# Shaping a minibinder against a GNAT family acetyltransferase

The starting design is a helical minibinder of 66 residues, modelled against a GNAT family acetyltransferase from Gammaproteobacteria. Structures and outcomes alike are computed here, and none has been measured.

Target sequence: MEIVEAQHTDFELFFSYLKDQLSENGAGDVPLFQPLPKGQCDVSQELKLRFLQGNEVDQSDAAWRKLWLAKDESGRIKGHIDLRRHGDDSCLHRVLLGMGVHHSCRKQGVGSKLIEVVSQFCTTSQTIDWIDLCVLSDNLPALNLYLKNGFVVIGEVTDQYRIDGESISETMMAKPIHQIHKSQAVT

Starting design: GYRFYEEYRPLFESIARRYRGTPQYRQFLRLYRRYRPAFRRGMTRRETRQFFSELFRILPSRPFNF

Structure prediction before any mutation:
Amino acid sequence: MEIVEAQHTDFELFFSYLKDQLSENGAGDVPLFQPLPKGQCDVSQELKLRFLQGNEVDQSDAAWRKLWLAKDESGRIKGHIDLRRHGDDSCLHRVLLGMGVHHSCRKQGVGSKLIEVVSQFCTTSQTIDWIDLCVLSDNLPALNLYLKNGFVVIGEVTDQYRIDGESISETMMAKPIHQIHKSQAVT
Amino acid sequence: GYRFYEEYRPLFESIARRYRGTPQYRQFLRLYRRYRPAFRRGMTRRETRQFFSELFRILPSRPFNF
Repeated sequence: MEIVEAQHTDFELFFSYLKDQLSENGAGDVPLFQPLPKGQCDVSQELKLRFLQGNEVDQSDAAWRKLWLAKDESGRIKGHIDLRRHGDDSCLHRVLLGMGVHHSCRKQGVGSKLIEVVSQFCTTSQTIDWIDLCVLSDNLPALNLYLKNGFVVIGEVTDQYRIDGESISETMMAKPIHQIHKSQAVT
Repeated sequence: GYRFYEEYRPLFESIARRYRGTPQYRQFLRLYRRYRPAFRRGMTRRETRQFFSELFRILPSRPFNF
């Protein structure tokens, strides 16, 4: 399993992979990971454009979105992670994370490897201090992955969504990339 | 000839549905008008990139992963 930055030629295969992953939202024993009714998650034209155009611009651009892929030895996509702007120009030190792992590769450390690669990217940049994410509160496998990889809970919005007649809460989490110390006051 | 609006019609219709009557939709319409000569002539790759950069500044990413 190799983690690589997505190249322009990867995006058609990525969108096919992502469509398959989104079809699993709420299917069978899979918990909701997107706040949409089961069978209604698809790869819209807008989503494709956000990935394609976001890959063409600098991190300071509001449209910025960077994609990494987990590929098996045959070159098949088995997971992804992306970073994008979170907030406005006063928030450039924060990025928003999205990710997924193919069910055939779950519990093999692929999720942790994806998080490690983007954490190292943020460390090297020296301009990104926080990785933020949202996770549906009942998606315990994802929550536990994030906790294990240095994310902390910063809040929860109870009853954030009503999906198929069920109340769904949302958990917000953040991971510090650098130690930010209050005690560095000048005397 | 080929029109930029026809290629991205699903996107523009979705924007209208979500934002009609908002300041964001008014900003989108101003952006669209400014790029109309380029849409008719045929957009370069640079012009396309710039248009979507400006568009997604008006319509920022959602917190959830789409």

The binder's first and third helices lie against the target helix that carries Q45, E46, L49, R50 and Q53. A tail follows the third helix, reaching toward the target's strands and its L18 and L22. Each design below mutates the reference, meaning the best design so far, and is compared with it.

## The third helix and the tail

Binder F52 rests on target L49 and Q53, while binder R62 only grazes target R84 and L96. What happens with F52->M and R62->D?

Prediction: The design scores below the reference and has no reliable pose. Losing the flat ring may weaken the helix packing, but the charge reversal could also be responsible.

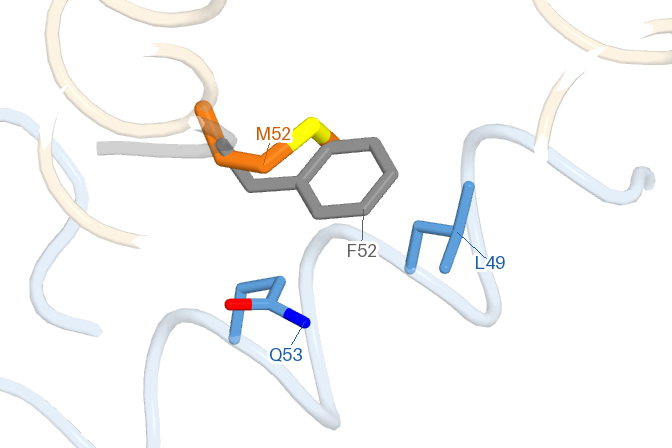
F52->M beside target L49 and Q53, with the old side chain gray, the new one orange and target residues blue. Here and below, any dashes link polar atoms that lie close in one sampled model; only those that persist from model to model count as bonds in the text.

In the tail, binder F64 lies against target P35, C134, V135, L136, Y161 and E170. What does F64->L do?

Prediction: It scores level with the reference. L64 moves to target L18, L22 and Q34 and forms a backbone hydrogen bond with target M99. Binder F66 trades target Q34 for Q21. The tail seems to exchange one greasy resting place for another.

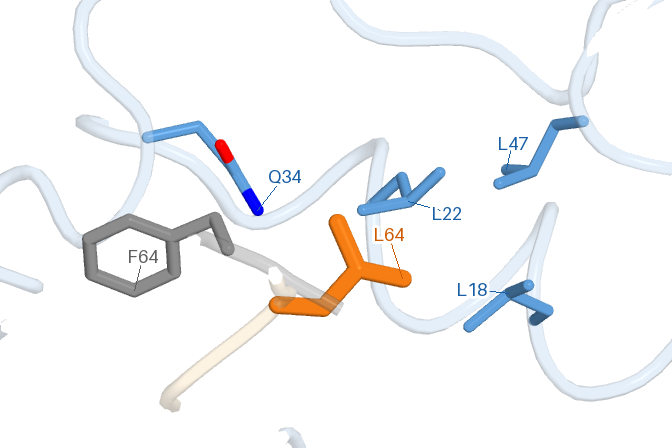
F64->L with target L18, L22, Q34 and L47, the old binder overlaid on the new pose.

How does F64->Y fare, adding a hydroxyl to that same ring?

Prediction: Again the design is about even. Y64 leaves the original patch for target Q34, and binder F66 again shifts to target Q21. The original phenylalanine contacts appear dispensable.

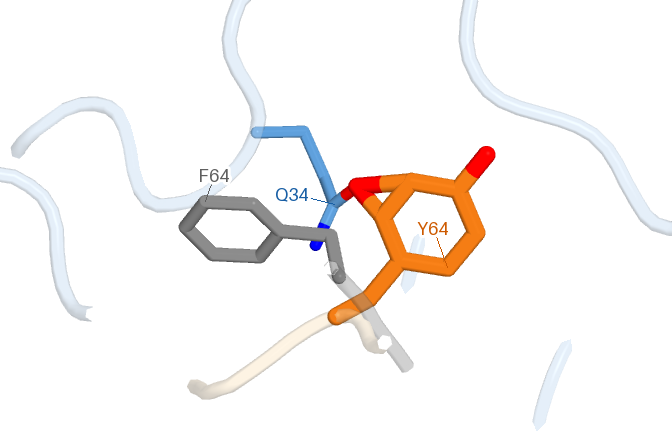
F64->Y with target Q34, the old binder overlaid on the new pose.

What if F64->Y is joined by F52->Y, at the ring covering target L49 and Q53?

Prediction: The pair scores about the same as the reference. Y52 keeps both partners, suggesting room for a hydroxyl. Y64 meets target L22, Q34 and L47 and bonds to the M99 backbone, while the first helix loses its hydrogen bonds to target Q45.

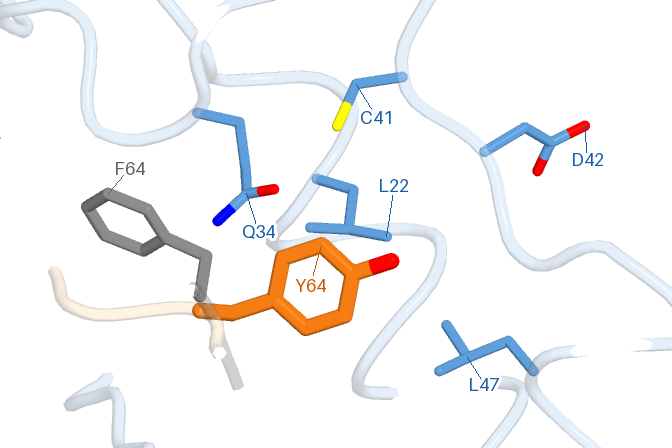
F64->Y with target residues including L22, Q34 and L47, the old binder overlaid on the new pose.

Binder L11 touches target E46 and makes a backbone hydrogen bond with Q45. Binder F56 nestles among target L49, R50 and A63. What follows from L11->D and F56->Y?

Prediction: The design falls far below the reference, with no dependable placement. Aspartate could repel target E46, and the hydroxyl could crowd a snug site. Either might be the cause.

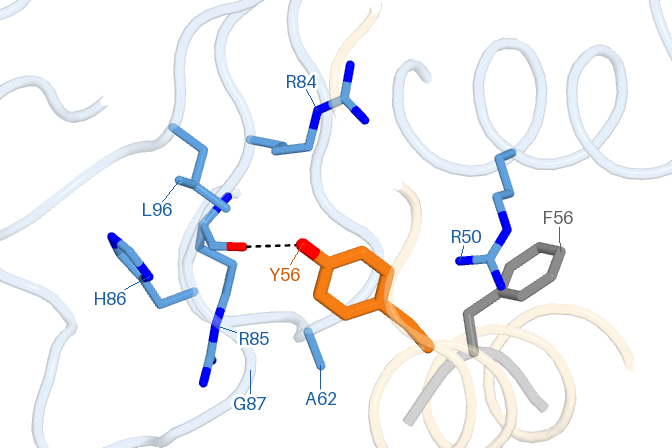
F56->Y with target residues including R50, A62 and R84.

Binder S53 and S61 hydrogen-bond to target D61 and R65 respectively, and binder F66 sits against target L18, L22 and Q34. How do S53->E, S61->R and F66->D fare?

Prediction: They score far below the reference, and the model finds no convincing complex. Each is plausibly costly, placing an acid near an acid, a base near a base, or a charge among leucines.

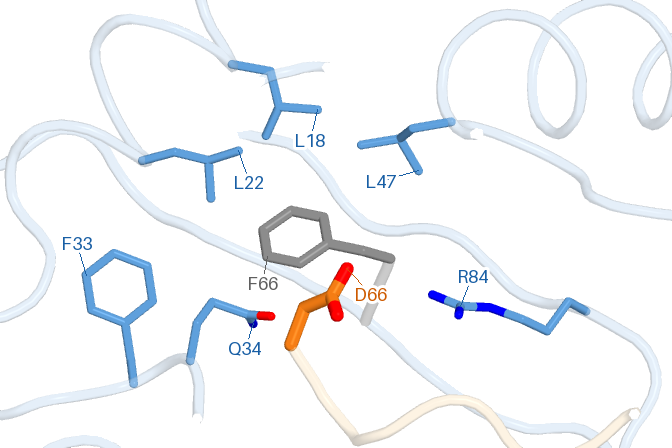
F66->D with target residues including L18, L22 and Q34, the variant overlaid on the earlier pose.

Binder F64 still lies on the patch around target P35, C134 and Y161. What does removing its side chain with F64->G do?

Prediction: The design scores above the reference and replaces it. G64 only brushes target F33, Q34, C134 and E170. Binder P60 gains contact with target G87, while binder R49 leaves target V57. Since the bulky replacements brought no gain, glycine's small size or backbone freedom may help the tail settle.

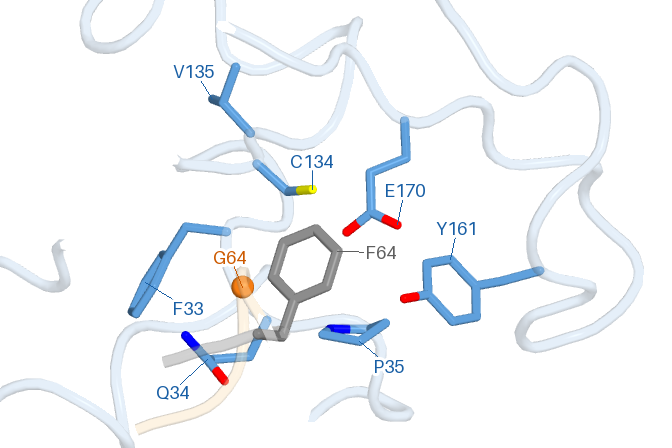
F64->G with target residues including F33, Q34, C134 and E170.

Binder R18 forms a salt bridge with target E46, binder F56 lies on target L49, R50 and A63, and binder L59 bonds through its backbone to target R50. What comes of R18->Y, F56->D and L59->D?

Prediction: This design lands far below the reference and cannot be placed with confidence. It gives up an ion pair and turns hydrophobic residues into acids, which are costly to bury, so several causes are possible.

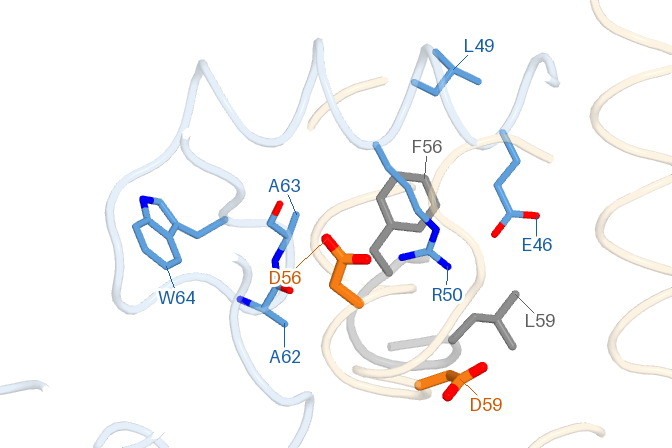
F56->D and L59->D with target residues including E46, L49 and R50, the variant overlaid on the earlier pose.

Binder Q50 has no lasting contact with the target, and binder S61 hydrogen-bonds to target R65 and leans on R84. What about Q50->R with S61->A?

Prediction: The pair scores above the reference and is carried forward. The binder's new R50 also makes no steady contact. A61 stays on target R84 without the hydrogen bond, and binder P10 now touches target Q45. The serine's bond seems unnecessary, but these contacts do not explain the gain or show which mutation supplies it.

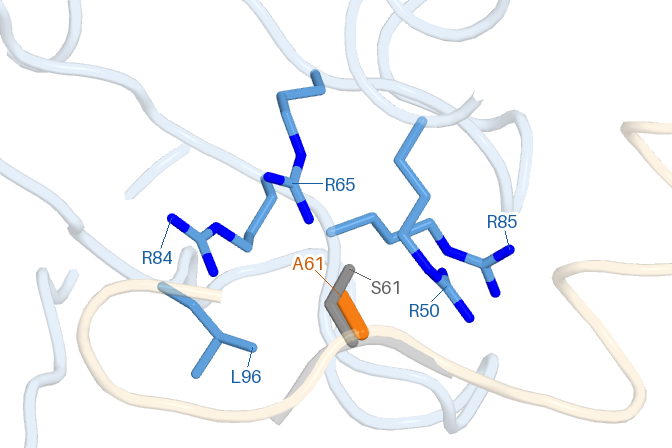
S61->A with target residues including R65, R84 and L96.

Binder N65 hydrogen-bonds to the backbone of target F33. What does N65->D, similar in shape but charged, change?

Prediction: The score is essentially unchanged. D65 makes a backbone hydrogen bond with target R84, and the tail rearranges. Binder A61 and R62 leave target R84 for R50 and Y161 respectively, and binder P60 leaves target G87. Gains and losses may cancel.

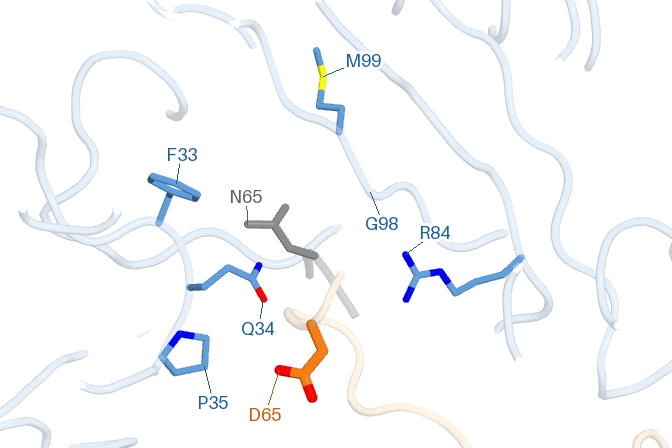
N65->D with target residues including F33, Q34 and R84.

## The first helix, its neighbors and the tail

Binder Y8 touches target L49, binder R18 pairs with target E46, and binder F52 covers target L49 and Q53. How does a design with Y8->N, R18->Y and F52->W compare?

Prediction: It scores far below the reference. N8 hydrogen-bonds to target Q45, Y18 finds no stable partner, and W52 keeps the old ring's contacts. Binder F56 loses target L49, and binder L11 loses its bond to target Q45. Thinner cover over target L49 and the missing salt bridge probably contribute.

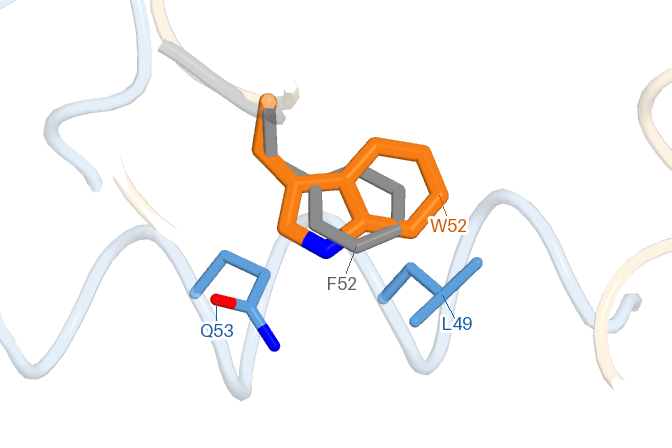
F52->W beside target L49 and Q53.

Back at binder N65, bonded to the backbone of target F33, what does the shorter side chain of N65->S do?

Prediction: The design scores below the reference. Like aspartate, serine makes a backbone bond with target R84, while binder P60, A61 and R62 lose contacts with target G87 or R84. Serine may compensate less well, since aspartate's new contacts with target R50 and Y161 do not appear.

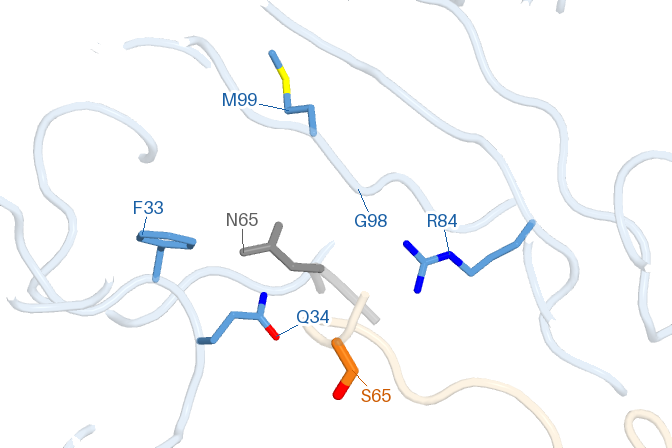
N65->S with target residues including F33, Q34 and R84.

Binder P63 presses against target L96 and C134. What is the effect of P63->D?

Prediction: It comes in below the reference. D63 leaves both partners and only skims target R84. A carboxylate is probably a poor match for this nonpolar spot, despite the arginine nearby.

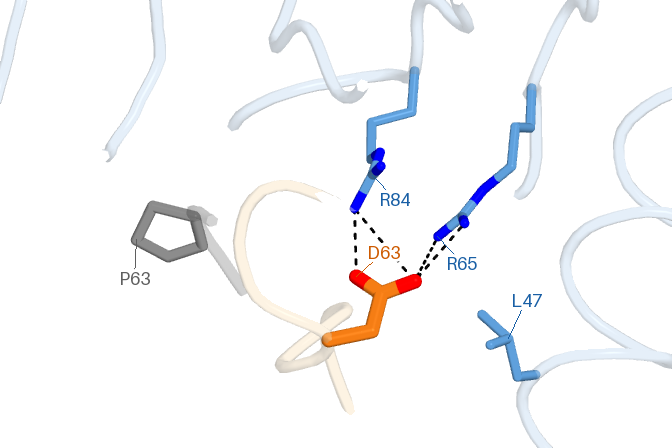
P63->D with target L47, R65 and R84, the old binder overlaid on the new pose.

On the first helix, binder P10 rests against target Q45. How does P10->T compare?

Prediction: The design scores on a par with the reference. T10 hardly reaches target Q45, suggesting that the proline's contact contributes little.

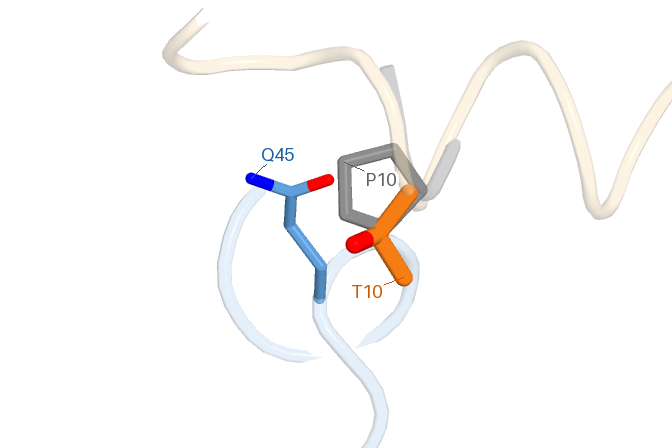
P10->T beside target Q45.

Binder E7 makes a backbone hydrogen bond with target Q45, which binder P10 also touches, and binder R62 makes one with target R84. What do E7->D, P10->N and R62->Y do together?

Prediction: The design scores far below the reference. N10 stays on target Q45, but D7 and Y62 lose their bonds, only brushing target Q45 and L96 respectively. Binder F56 also slips off target L49, and binder P60 off target G87. The interface seems to loosen in several places, with no single mutation clearly at fault.

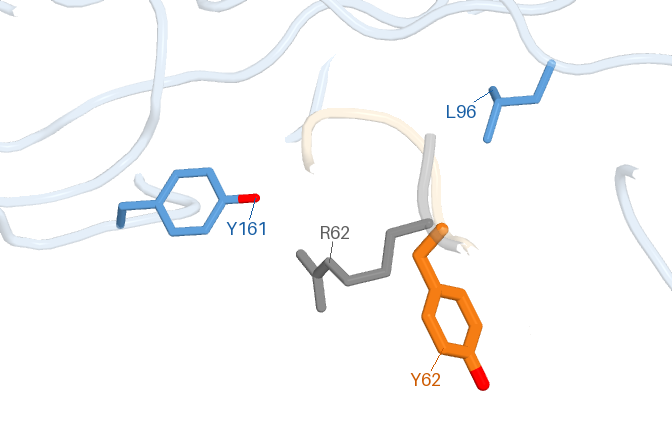
R62->Y beside target L96 and Y161.

Binder P10 touches target Q45, binder P63 meets target L96 and C134, and binder F66 now lies on target L22, Q34 and L47. What results from P10->E, P63->A and F66->L?

Prediction: This design scores above the reference and takes its place. E10 keeps target Q45, and A63 keeps target C134. L66 adds target L18 and F51 to its partners and forms backbone bonds with target R65 and R84, while binder N65 bonds to the backbone of target M99. Leucine may fit the pocket better, and removing prolines may relax the chain, but the credit belongs to the combination.

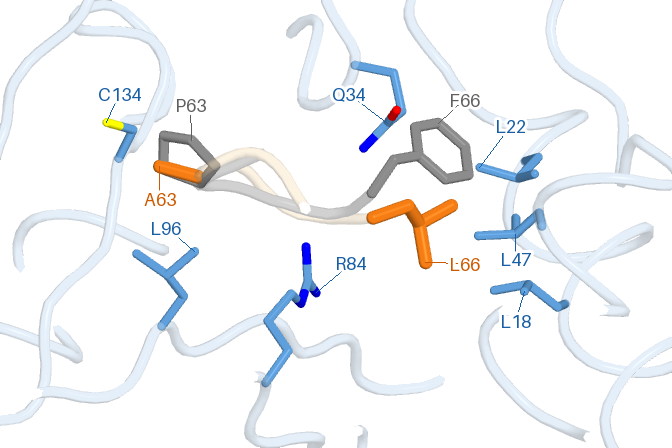
F66->L and P63->A with target residues including L18, L22, L47 and C134.

Binder F56 sits among target L49, R50 and A63, and binder G64 now makes a backbone hydrogen bond with target R84. What happens with F56->M and G64->P?

Prediction: The score drops far below the reference, and no trustworthy pose emerges. Proline restricts the backbone and lacks an amide hydrogen, while methionine gives up the ring's broad face. Either could disrupt the fit.

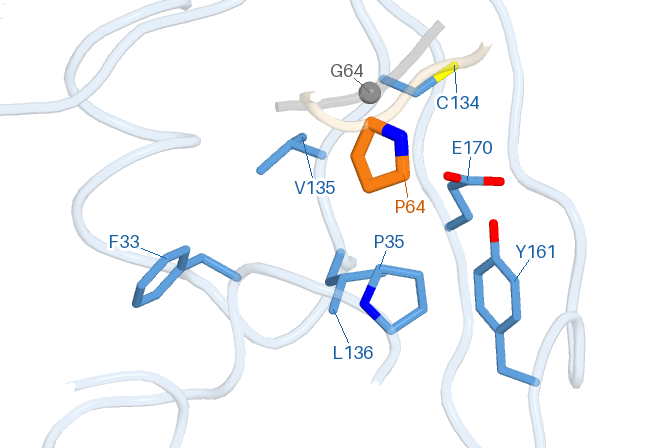
G64->P with target residues including F33, P35, C134 and Y161.

## The whole interface

The best design carries P10->E, Q50->R, S61->A, P63->A, F64->G and F66->L. It scores far above the start, and its predicted interface is confident.

Final design: GYRFYEEYRELFESIARRYRGTPQYRQFLRLYRRYRPAFRRGMTRRETRRFFSELFRILPARAGNL

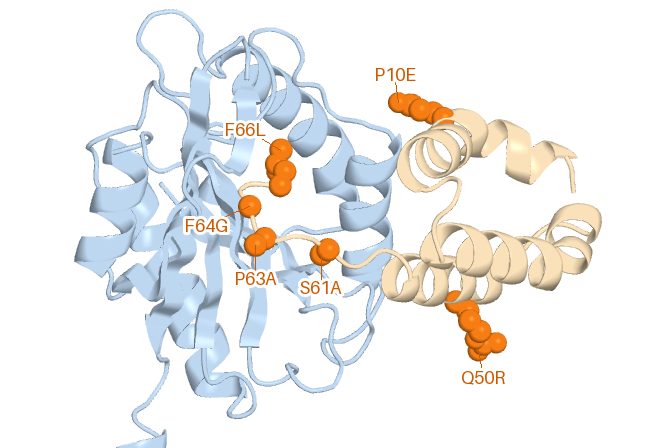
The final complex, with the target pale blue, the binder pale orange and the side chains that differ from the start as orange spheres.

Along the target helix, the predictions favor hydrophobic cover for target L49, supplied by binder Y8, F52 and F56. Tyrosine appears tolerated at binder position 52. Every design that changes binder F56 scores far lower, though each carries other mutations too.

Around that core, the favored design pairs binder R18, R45 and R49, and R57 with target E46, E56 and D89 respectively. It also keeps binder S53 bonded to target D61, and the first helix anchored through its backbone to target Q45.

In the tail, the predictions favor small residues: glycine at binder position 64 and, as parts of combinations, alanine at 61 and 63. The backbone runs along target R84, binder N65 bonds to target M99, and binder L66 fills the pocket of target L18, L22, L47 and F51.

The predictions argue against aspartate at binder position 63 and serine at 65. Less certainly, because the mutations come in groups, they disfavor acids at hydrophobic binder positions 11, 56, 59 and 66, like charges placed face to face, proline at 64, and replacing binder R18 or R62.